# Tuning a minibinder against a TerB family protein

The starting design is a helical minibinder of 86 residues, modelled with its first two helices resting against a TerB family tellurite resistance protein from Sphingobacteriaceae.

Target sequence: MLRKDLISTEIQKLREALARILNLKKEGNIDDAHTQTRKVLNESFDIPEDYFSDSFSTADFEQTLQNSNLDAEKLNILSTLIFESAHPFEDTDETYHKLHAVLAIFNRLEQVYHQQSLDNLSKREMIDKFLNTDQYE

Starting binder sequence: MSMREIKRLLSRFLYRALKAREGESKEELIEVAIEYLEEFFEEMGLSEEQIKEIRKFMKEEIIPELEKYSVEEFLEFLEKEIKKYA

Predicted starting complex, target first:
């Protein structure tokens, strides 16, 4: 983990929003947590509510990430928001689409930003187990 | 946390890091592995004794395998290390 010397106001607001969402889930306020997650995804990341529906394409999402100016910090926040919106995992197309989006973000963090974290490795393992694939656990 | 679990996590950490840079030279990958080891220590919060033992593991078991084999063969070695511990 690289030491952070400065925290931007935008990143600080996103981290506070994520903390509120996580607290809502911890308190059992799942509907409120999901409502706040959809709001942050739409307002801060331009991801509309129906983005992970039947029309979702991992390749299109990867291209959107490549064309974006999202730095590693925003990518980590985005991956957490999408992961938490899918967890606990259900056997639905929407869940599968969200999990592939999370993996795409992790791949970009590793390949472009050369960032690795134990939290993301743990999430990869959870995702791989749910998807029941032979990918690395 | 047990030493086996720490070694398993390190192997996973290195696998993802090196896989992302698979096209680089072996000398560059050795430098990457050493750099990522230091990041791994910072995230894990290991004791001084645990760090000493993991540095020994890196020096005696991981780096020699990376030097000896092709990058593809070394990544297969890491996959085996990850699966070895249940």
């Amino acid at each position: 983990m690289l030491r952070k010397d400065l925290i931007s106001t935008e990143i600080q607001k996103l981290r506070e929003a994520l903390a509120r969402i996580l607290n809502l889930k911890k308190e059992g306020n799942i509907d409120d947590a999901h409502t706040q997650t959809r709001k942050v995804l739409n307002e801060s990341f331009d991801i509309p509510e129906d983005y992970f529906s039947d029309s979702f394409s991992t390749a299109d999402f990867e291209q959107t990430l490549q064309n974006s100016n999202l730095d590693a910090e925003k990518l980590n926040i985005l991956s957490t928001l999408i992961f938490e919106s899918a967890h606990p995992f259900e056997d639905t197309d929407e869940t599968y689409h969200k999990l592939h989006a999370v993996l795409a973000i992790f791949n970009r963090l590793e390949q472009v930003y050369h960032q690795q974290s134990l939290d993301n490795l743990s999430k990869r393992e959870m995702i791989d187990k749910f998807l029941n694939t032979d990918q690395y656990e | 946390m047990s030493m086996r679990e720490i070694k398993r996590l390190l192997s996973r950490f290195l696998y993802r890091a090196l896989k992302a840079r698979e096209g680089e030279s072996k000398e560059e990958l050795i430098e990457v592995a050493i750099e990522y080891l230091e990041e791994f220590f910072e995230e894990m919060g290991l004791s001084e004794e645990q760090i000493k033992e993991i540095r020994k593991f890196m020096k005696e078991e991981i780096i020699p395998e990376l030097e000896k084999y092709s990058v593809e063969e070394f990544l297969e070695f890491l996959e085996k290390e990850i699966k070895k511990y249940a």

The binder covers a short target loop, H114 to S117, and the helices on either side. From binder helix 1, F13 nestles among target Q116, S117, L118 and L121, while R12 and R16 form salt bridges with target E125 and E110, respectively. Further along, A20 meets target E110 and Q111, and R21 lies against target H114. From binder helix 2, Y36 reaches the loop, and F40, E43 and M44 gather around target L118.

All structures and changes in binding here come from computation, with none measured in the lab. Each design is made from the current lead, initially the starting design, and compared with it.

## 1. Y36->F and E79->Y

Is the pair Y36->F and E79->Y deleterious to binding? Yes, it is predicted to be, and neither mutation is kept. Binder Y36 hydrogen bonds to the backbone of target H114 and leans on Q116, whereas E79, on binder helix 4, has no consistent partner. Losing the tyrosine hydroxyl at 36 may matter, but the variant cannot be placed reliably, and the two effects cannot be separated.

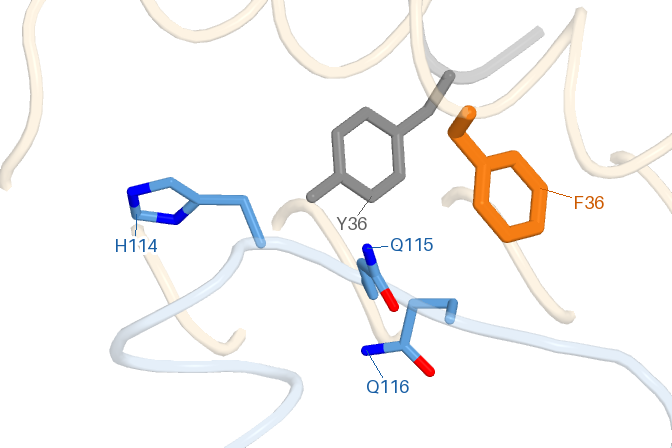
Y36->F beside target H114, Q115 and Q116, with the old side chain in gray, the new one in orange and target residues in blue. Each close-up shows one of several predicted models, with close polar atoms joined by dashes; only those that persist from model to model count as bonds in the text.

## 2. R16->Q

Is the interaction likely to be reinforced by R16->Q? No, the prediction is that it is undermined. Binder R16 lies against target E110, L121 and R124, pairing its charge with E110. Glutamine would remove any repulsion from R124 but also forfeit the salt bridge, which may count for more. No dependable bound structure emerges to check this.

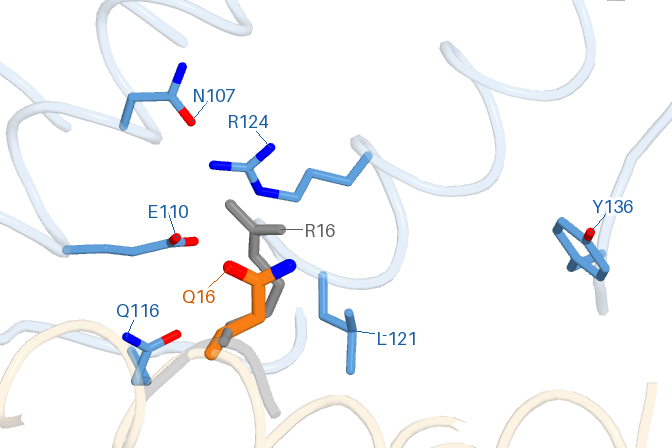
R16->Q, with target E110, L121 and R124 among the surrounding residues.

## 3. R16->N

Would the binder bind better or worse after R16->N? Worse, according to the prediction, so R16 stays. Asparagine is neutral and even shorter than glutamine, so it plausibly loses both the attraction to target E110 and the reach to L121. Its placement on the target is again uncertain.

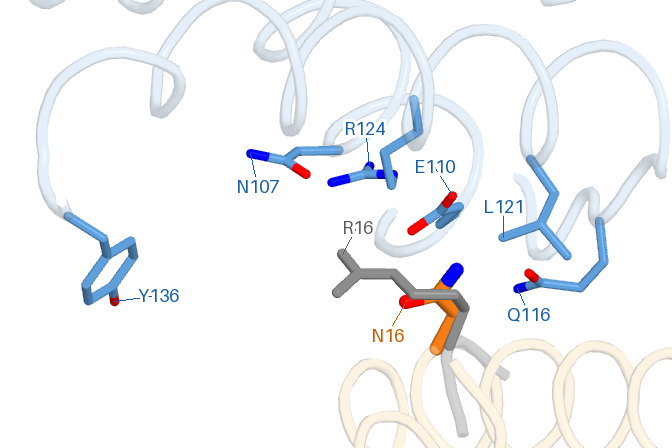
R16->N near target E110, L121 and R124.

## 4. M44->V

Imagine a design that differs from the current lead only by M44->V. How would its affinity compare? Predicted affinity is roughly unchanged, and the mutation is not adopted. Valine touches target L118 as methionine does. Binder L9 gains contact with that leucine while F40 loses it, suggesting a reshuffle of hydrophobic packing with little net effect.

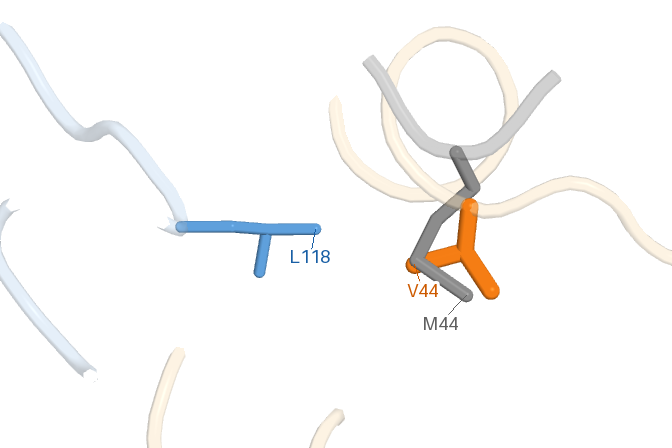
M44->V next to target L118.

## 5. R21->T

How should we characterise the effect of R21->T? Unfavourable: computed binding suffers, and the lead stands. The long arm of binder R21 rests against target H114. Threonine is probably too short to do the same, and its branching suits helices less well, though there is no trustworthy pose to confirm either idea.

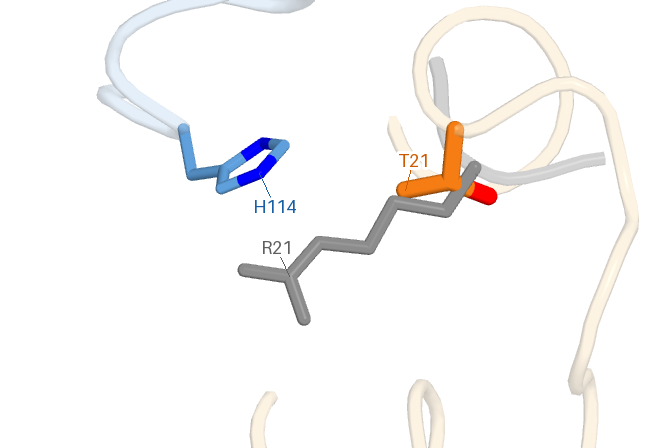
R21->T beside target H114, with the variant laid onto the earlier design's pose.

## 6. E43->Q and M44->A

What about E43->Q together with M44->A: worth it? Probably, yes. A large gain in binding is predicted, and this design becomes the current lead.

Binder E43 hydrogen bonds to the backbone of target L118. Q43 keeps that bond and also engages the backbone of Q116, while the small A44 only grazes L118. An amide can donate a hydrogen bond to a backbone carbonyl, which a charged carboxylate cannot, so glutamine may suit this loop better. Alanine could also help by making room, and the credit belongs to the pair.

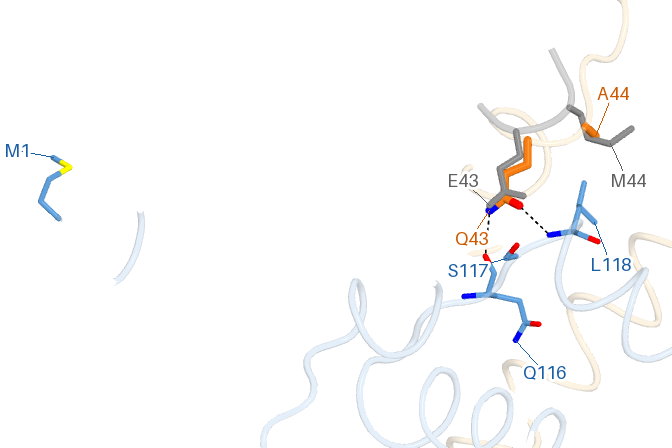
E43->Q and M44->A with target M1, Q116, S117 and L118.

## 7. F13->V

Is F13->V deleterious to binding? Yes, severely so in the prediction. Binder F13 sits at the centre of the site, spanning target Q116, S117, L118 and L121. Valine is hydrophobic but much smaller, and would probably leave a gap there. The variant finds no convincing position on the target.

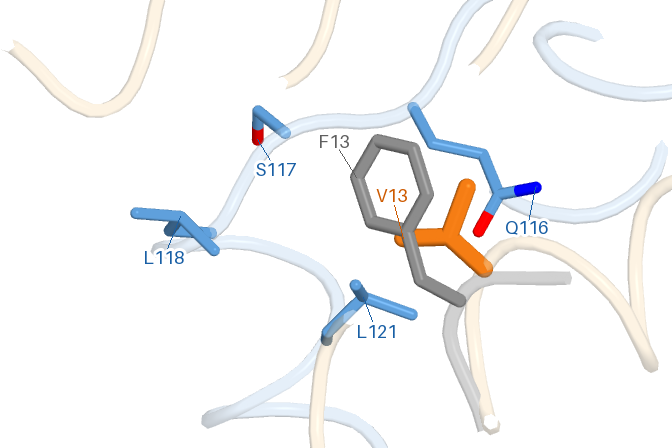
F13->V among target Q116, S117, L118 and L121.

## 8. F13->L

Is the interaction likely to be reinforced by F13->L? No, it is expected to be greatly weakened, and F13 is retained. Leucine is larger than valine and comfortable in a helix, yet it too gives no reliable complex. The inference is that the target's loop and leucines need the broad, flat ring as well as a greasy surface.

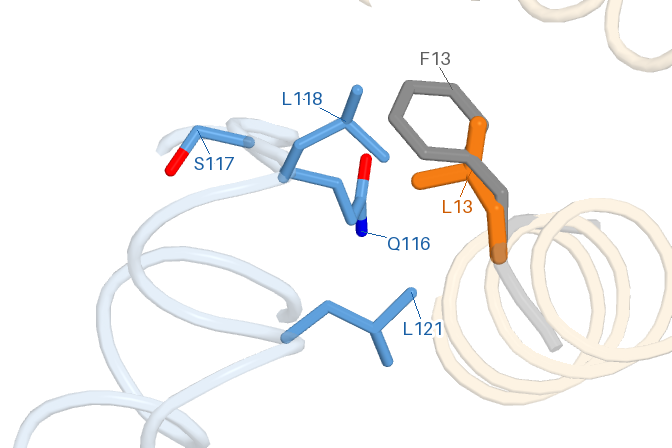
F13->L facing target Q116, S117, L118 and L121.

## 9. R21->N

Would binding be better or worse after R21->N? Worse, as modelled, so the mutation is dropped. N21 makes no lasting contact with target H114. Nearby, binder A17 picks up target Q116 while A20 lets go of Q111. As with threonine, a short side chain seems a poor substitute for arginine's reach.

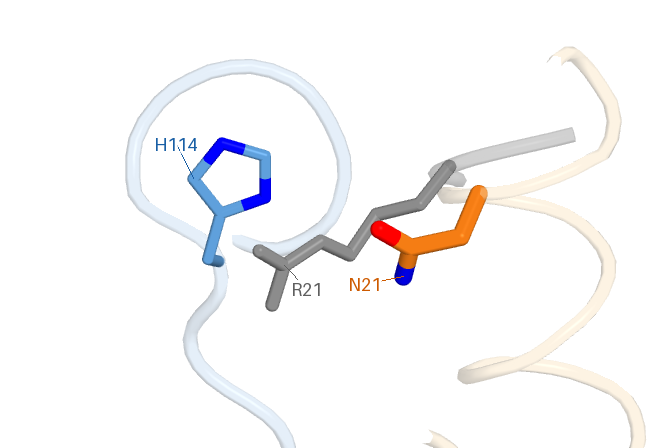
R21->N near target H114.

## 10. R21->S

Picture the current lead with R21->S as its only change. How would its affinity compare? It is predicted to be far lower, and R21 stays. Serine also loses target H114, with no new contact elsewhere to compensate. It is smaller than threonine or asparagine, which fits the idea that length matters here, though the contacts alone do not explain the size of the drop.

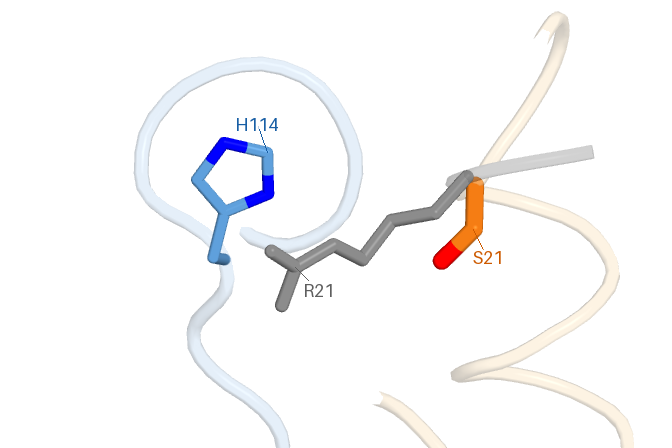
R21->S near target H114.

## 11. R12->Q

What is the effect of R12->Q on binding? Favourable: predicted binding improves, and Q12 joins the current lead. Binder R12 forms salt bridges with target E125 and, in the outgoing lead, D128. Glutamine replaces these with a hydrogen bond to E125, and binder A17 comes against target Q116.

Why this trade helps is not obvious from the contacts. Exposed salt bridges compete with water and often contribute little, so a more compact neutral partner may simply fit better.

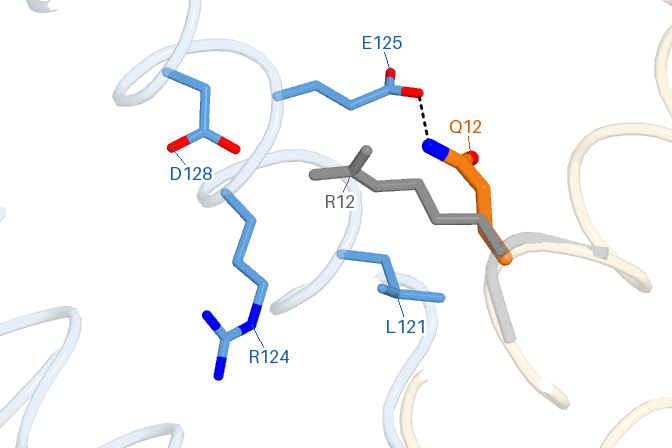
R12->Q with target L121, R124, E125 and D128.

## 12. Y36->K

Is Y36->K worth making? Probably, yes: a gain in binding is predicted, and it is carried forward. Like tyrosine, binder K36 hydrogen bonds to the backbone of target H114 and lies along Q116, but it adds a hydrogen bond to Q116. A flexible chain ending in a hydrogen bond donor appears well matched to this polar loop.

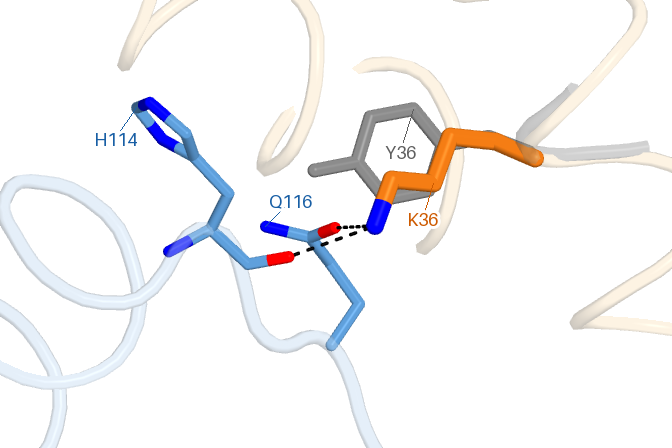
Y36->K beside target H114 and Q116.

## 13. F13->Y and R16->Y

Is combining F13->Y with R16->Y deleterious? Yes, computed binding falls sharply, and the lead is unchanged. Binder Y13 gains a backbone hydrogen bond to target Q116 but no longer touches S117. Y16 lies against target E110, L121 and R124 without the salt bridge. The hydrogen bonds from binder Q12 to target E125 and from K36 to Q116 also disappear. The disturbance seems to spread across the interface, and either mutation could be responsible.

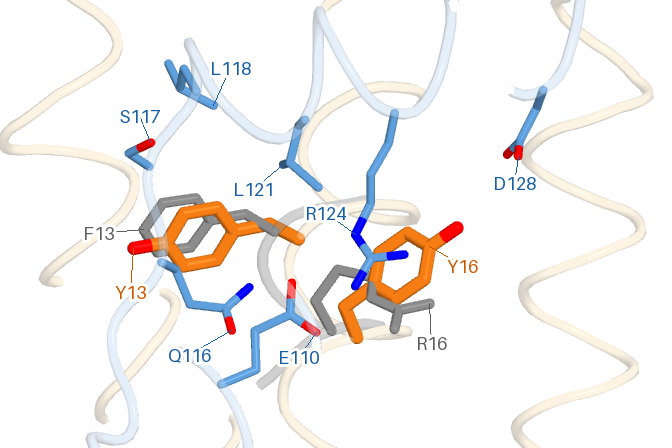
F13->Y and R16->Y amid target residues including E110, Q116, L118, L121 and R124.

## 14. R21->G and K36->L

Are R21->G and K36->L together likely to reinforce the interaction? No, they are predicted to undermine it badly, and both are set aside. Glycine has no side chain to offer target H114 and tends to loosen helices. Leucine cannot make lysine's hydrogen bonds to H114 and Q116. Both losses are plausible causes, but the bound arrangement is too uncertain to inspect.

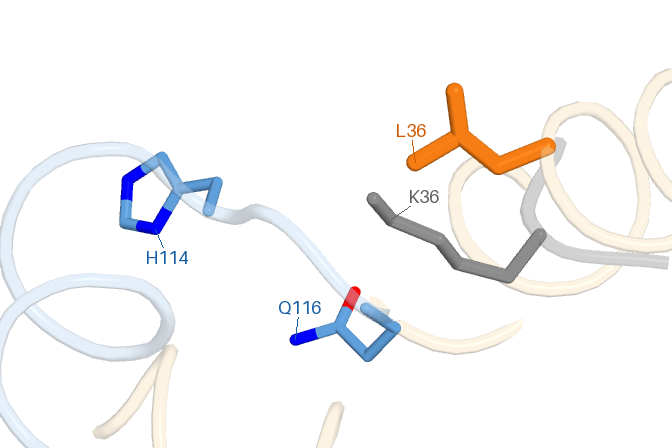
K36->L near target H114 and Q116, with the variant laid onto the earlier design's pose.

## 15. A17->Q and K36->L

Would the binder do better or worse with A17->Q and K36->L? Much worse, the prediction says, so neither is kept. Binder Q17 trades alanine's contact with target Q116 for a hydrogen bond to E110. L36 loses the hydrogen bonds to the loop and scarcely reaches Q116.

The whole binder shifts: its M1 and I6 meet target L118 and its L9 meets L121, while F13 leaves S117 and L118, and Q12 leaves L121. The new contacts apparently fail to replace the old, although K36->L is not tested alone and cannot take sole blame.

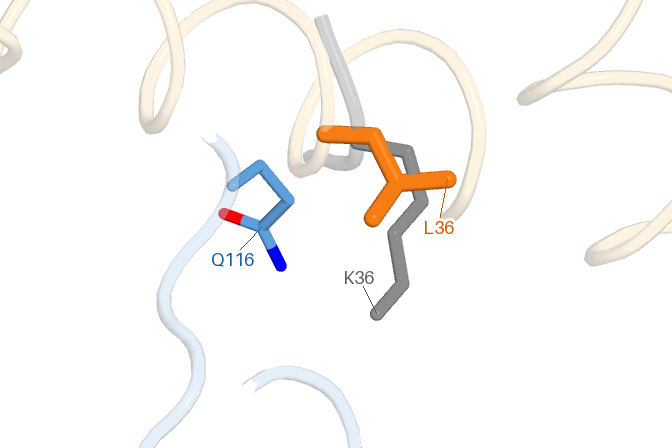
K36->L beside target Q116, with the old binder laid onto the new pose.

## 16. R16->F

Suppose only R16->F is applied to the current lead. How would affinity compare? Modelled affinity is lower, so arginine remains. Binder F16 contacts target E110, L121 and R124, but the salt bridge is gone, and binder Q12 slips off L121. With both amides and an aromatic ring falling short here, the charge pairing with E110 looks important.

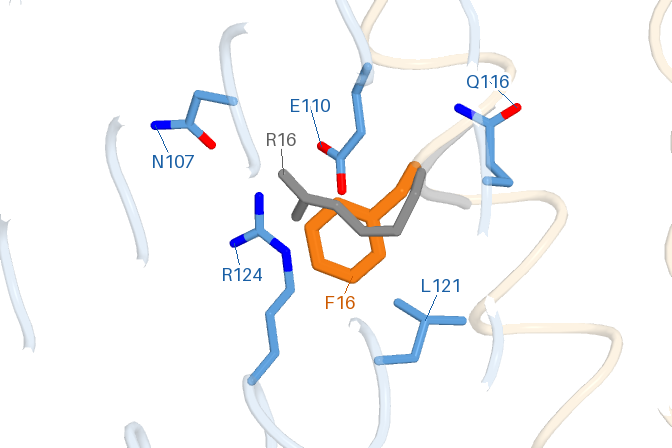
R16->F with target N107, E110, Q116, L121 and R124.

## 17. E79->K

How would we describe the effect of E79->K? Favourable: binding is predicted to improve, making this the current lead. Where binder E79 has no stable contact, K79 rests against Y136 in the target's C-terminal tail. Binder Y15 and Q12 also meet Y136, Q12 with a hydrogen bond. Lysine's long chain suits an aromatic neighbour, and its charge may be more welcoming to a tail that carries the acidic D134 and E137.

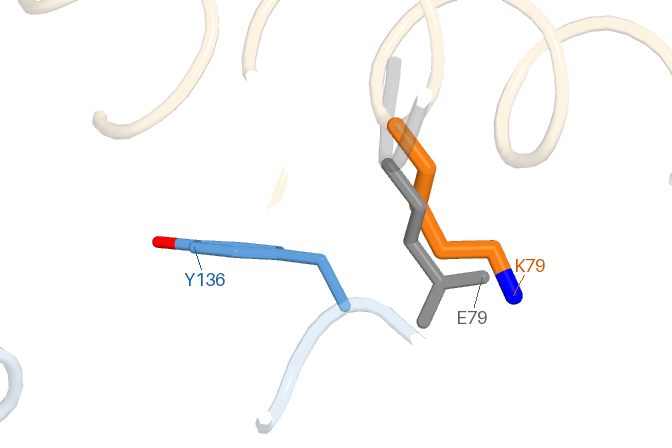
E79->K next to target Y136.

## What this target wants from a binder

Design 17 is the best overall. It carries R12->Q, Y36->K, E43->Q, M44->A and E79->K, and is predicted to bind far better than the start, with a confidently modelled interface.

Final binder sequence: MSMREIKRLLSQFLYRALKAREGESKEELIEVAIEKLEEFFEQAGLSEEQIKEIRKFMKEEIIPELEKYSVEEFLEFLKKEIKKYA

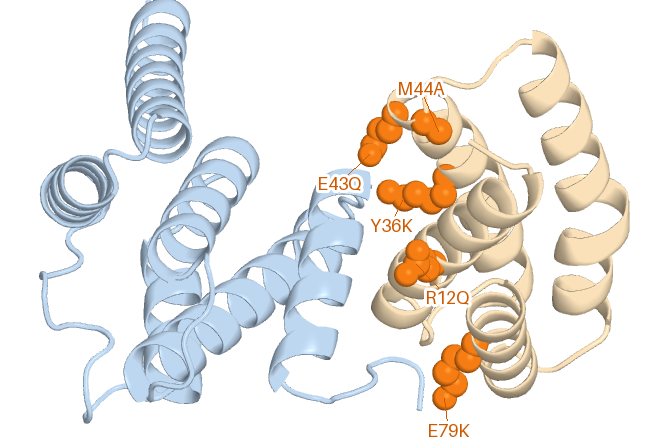
The whole final complex, with the target in pale blue, the binder in pale orange and side chains that differ from the start as orange spheres.

On binder helix 1, the predictions favour phenylalanine at 13 to cover target Q116, S117, L118 and L121, arginine at 16 to pair with E110, and arginine at 21 to reach H114. At binder position 12, neutral glutamine is preferred to arginine opposite target E125, which forms a salt bridge with binder R8 in the final model.

On binder helix 2, they favour hydrogen bond donors facing the target loop: lysine at 36, and glutamine at 43 in combination with alanine at 44, with F40 alongside covering target L118. On helix 4, lysine at 79 extends the interface to target Y136, which binder I82 and K83 also touch.

The predictions argue against smaller aliphatic residues at 13, neutral replacements at 16 and short side chains at 21. They also caution against removing the hydrogen bond donor at 36, although that evidence comes only from paired mutations.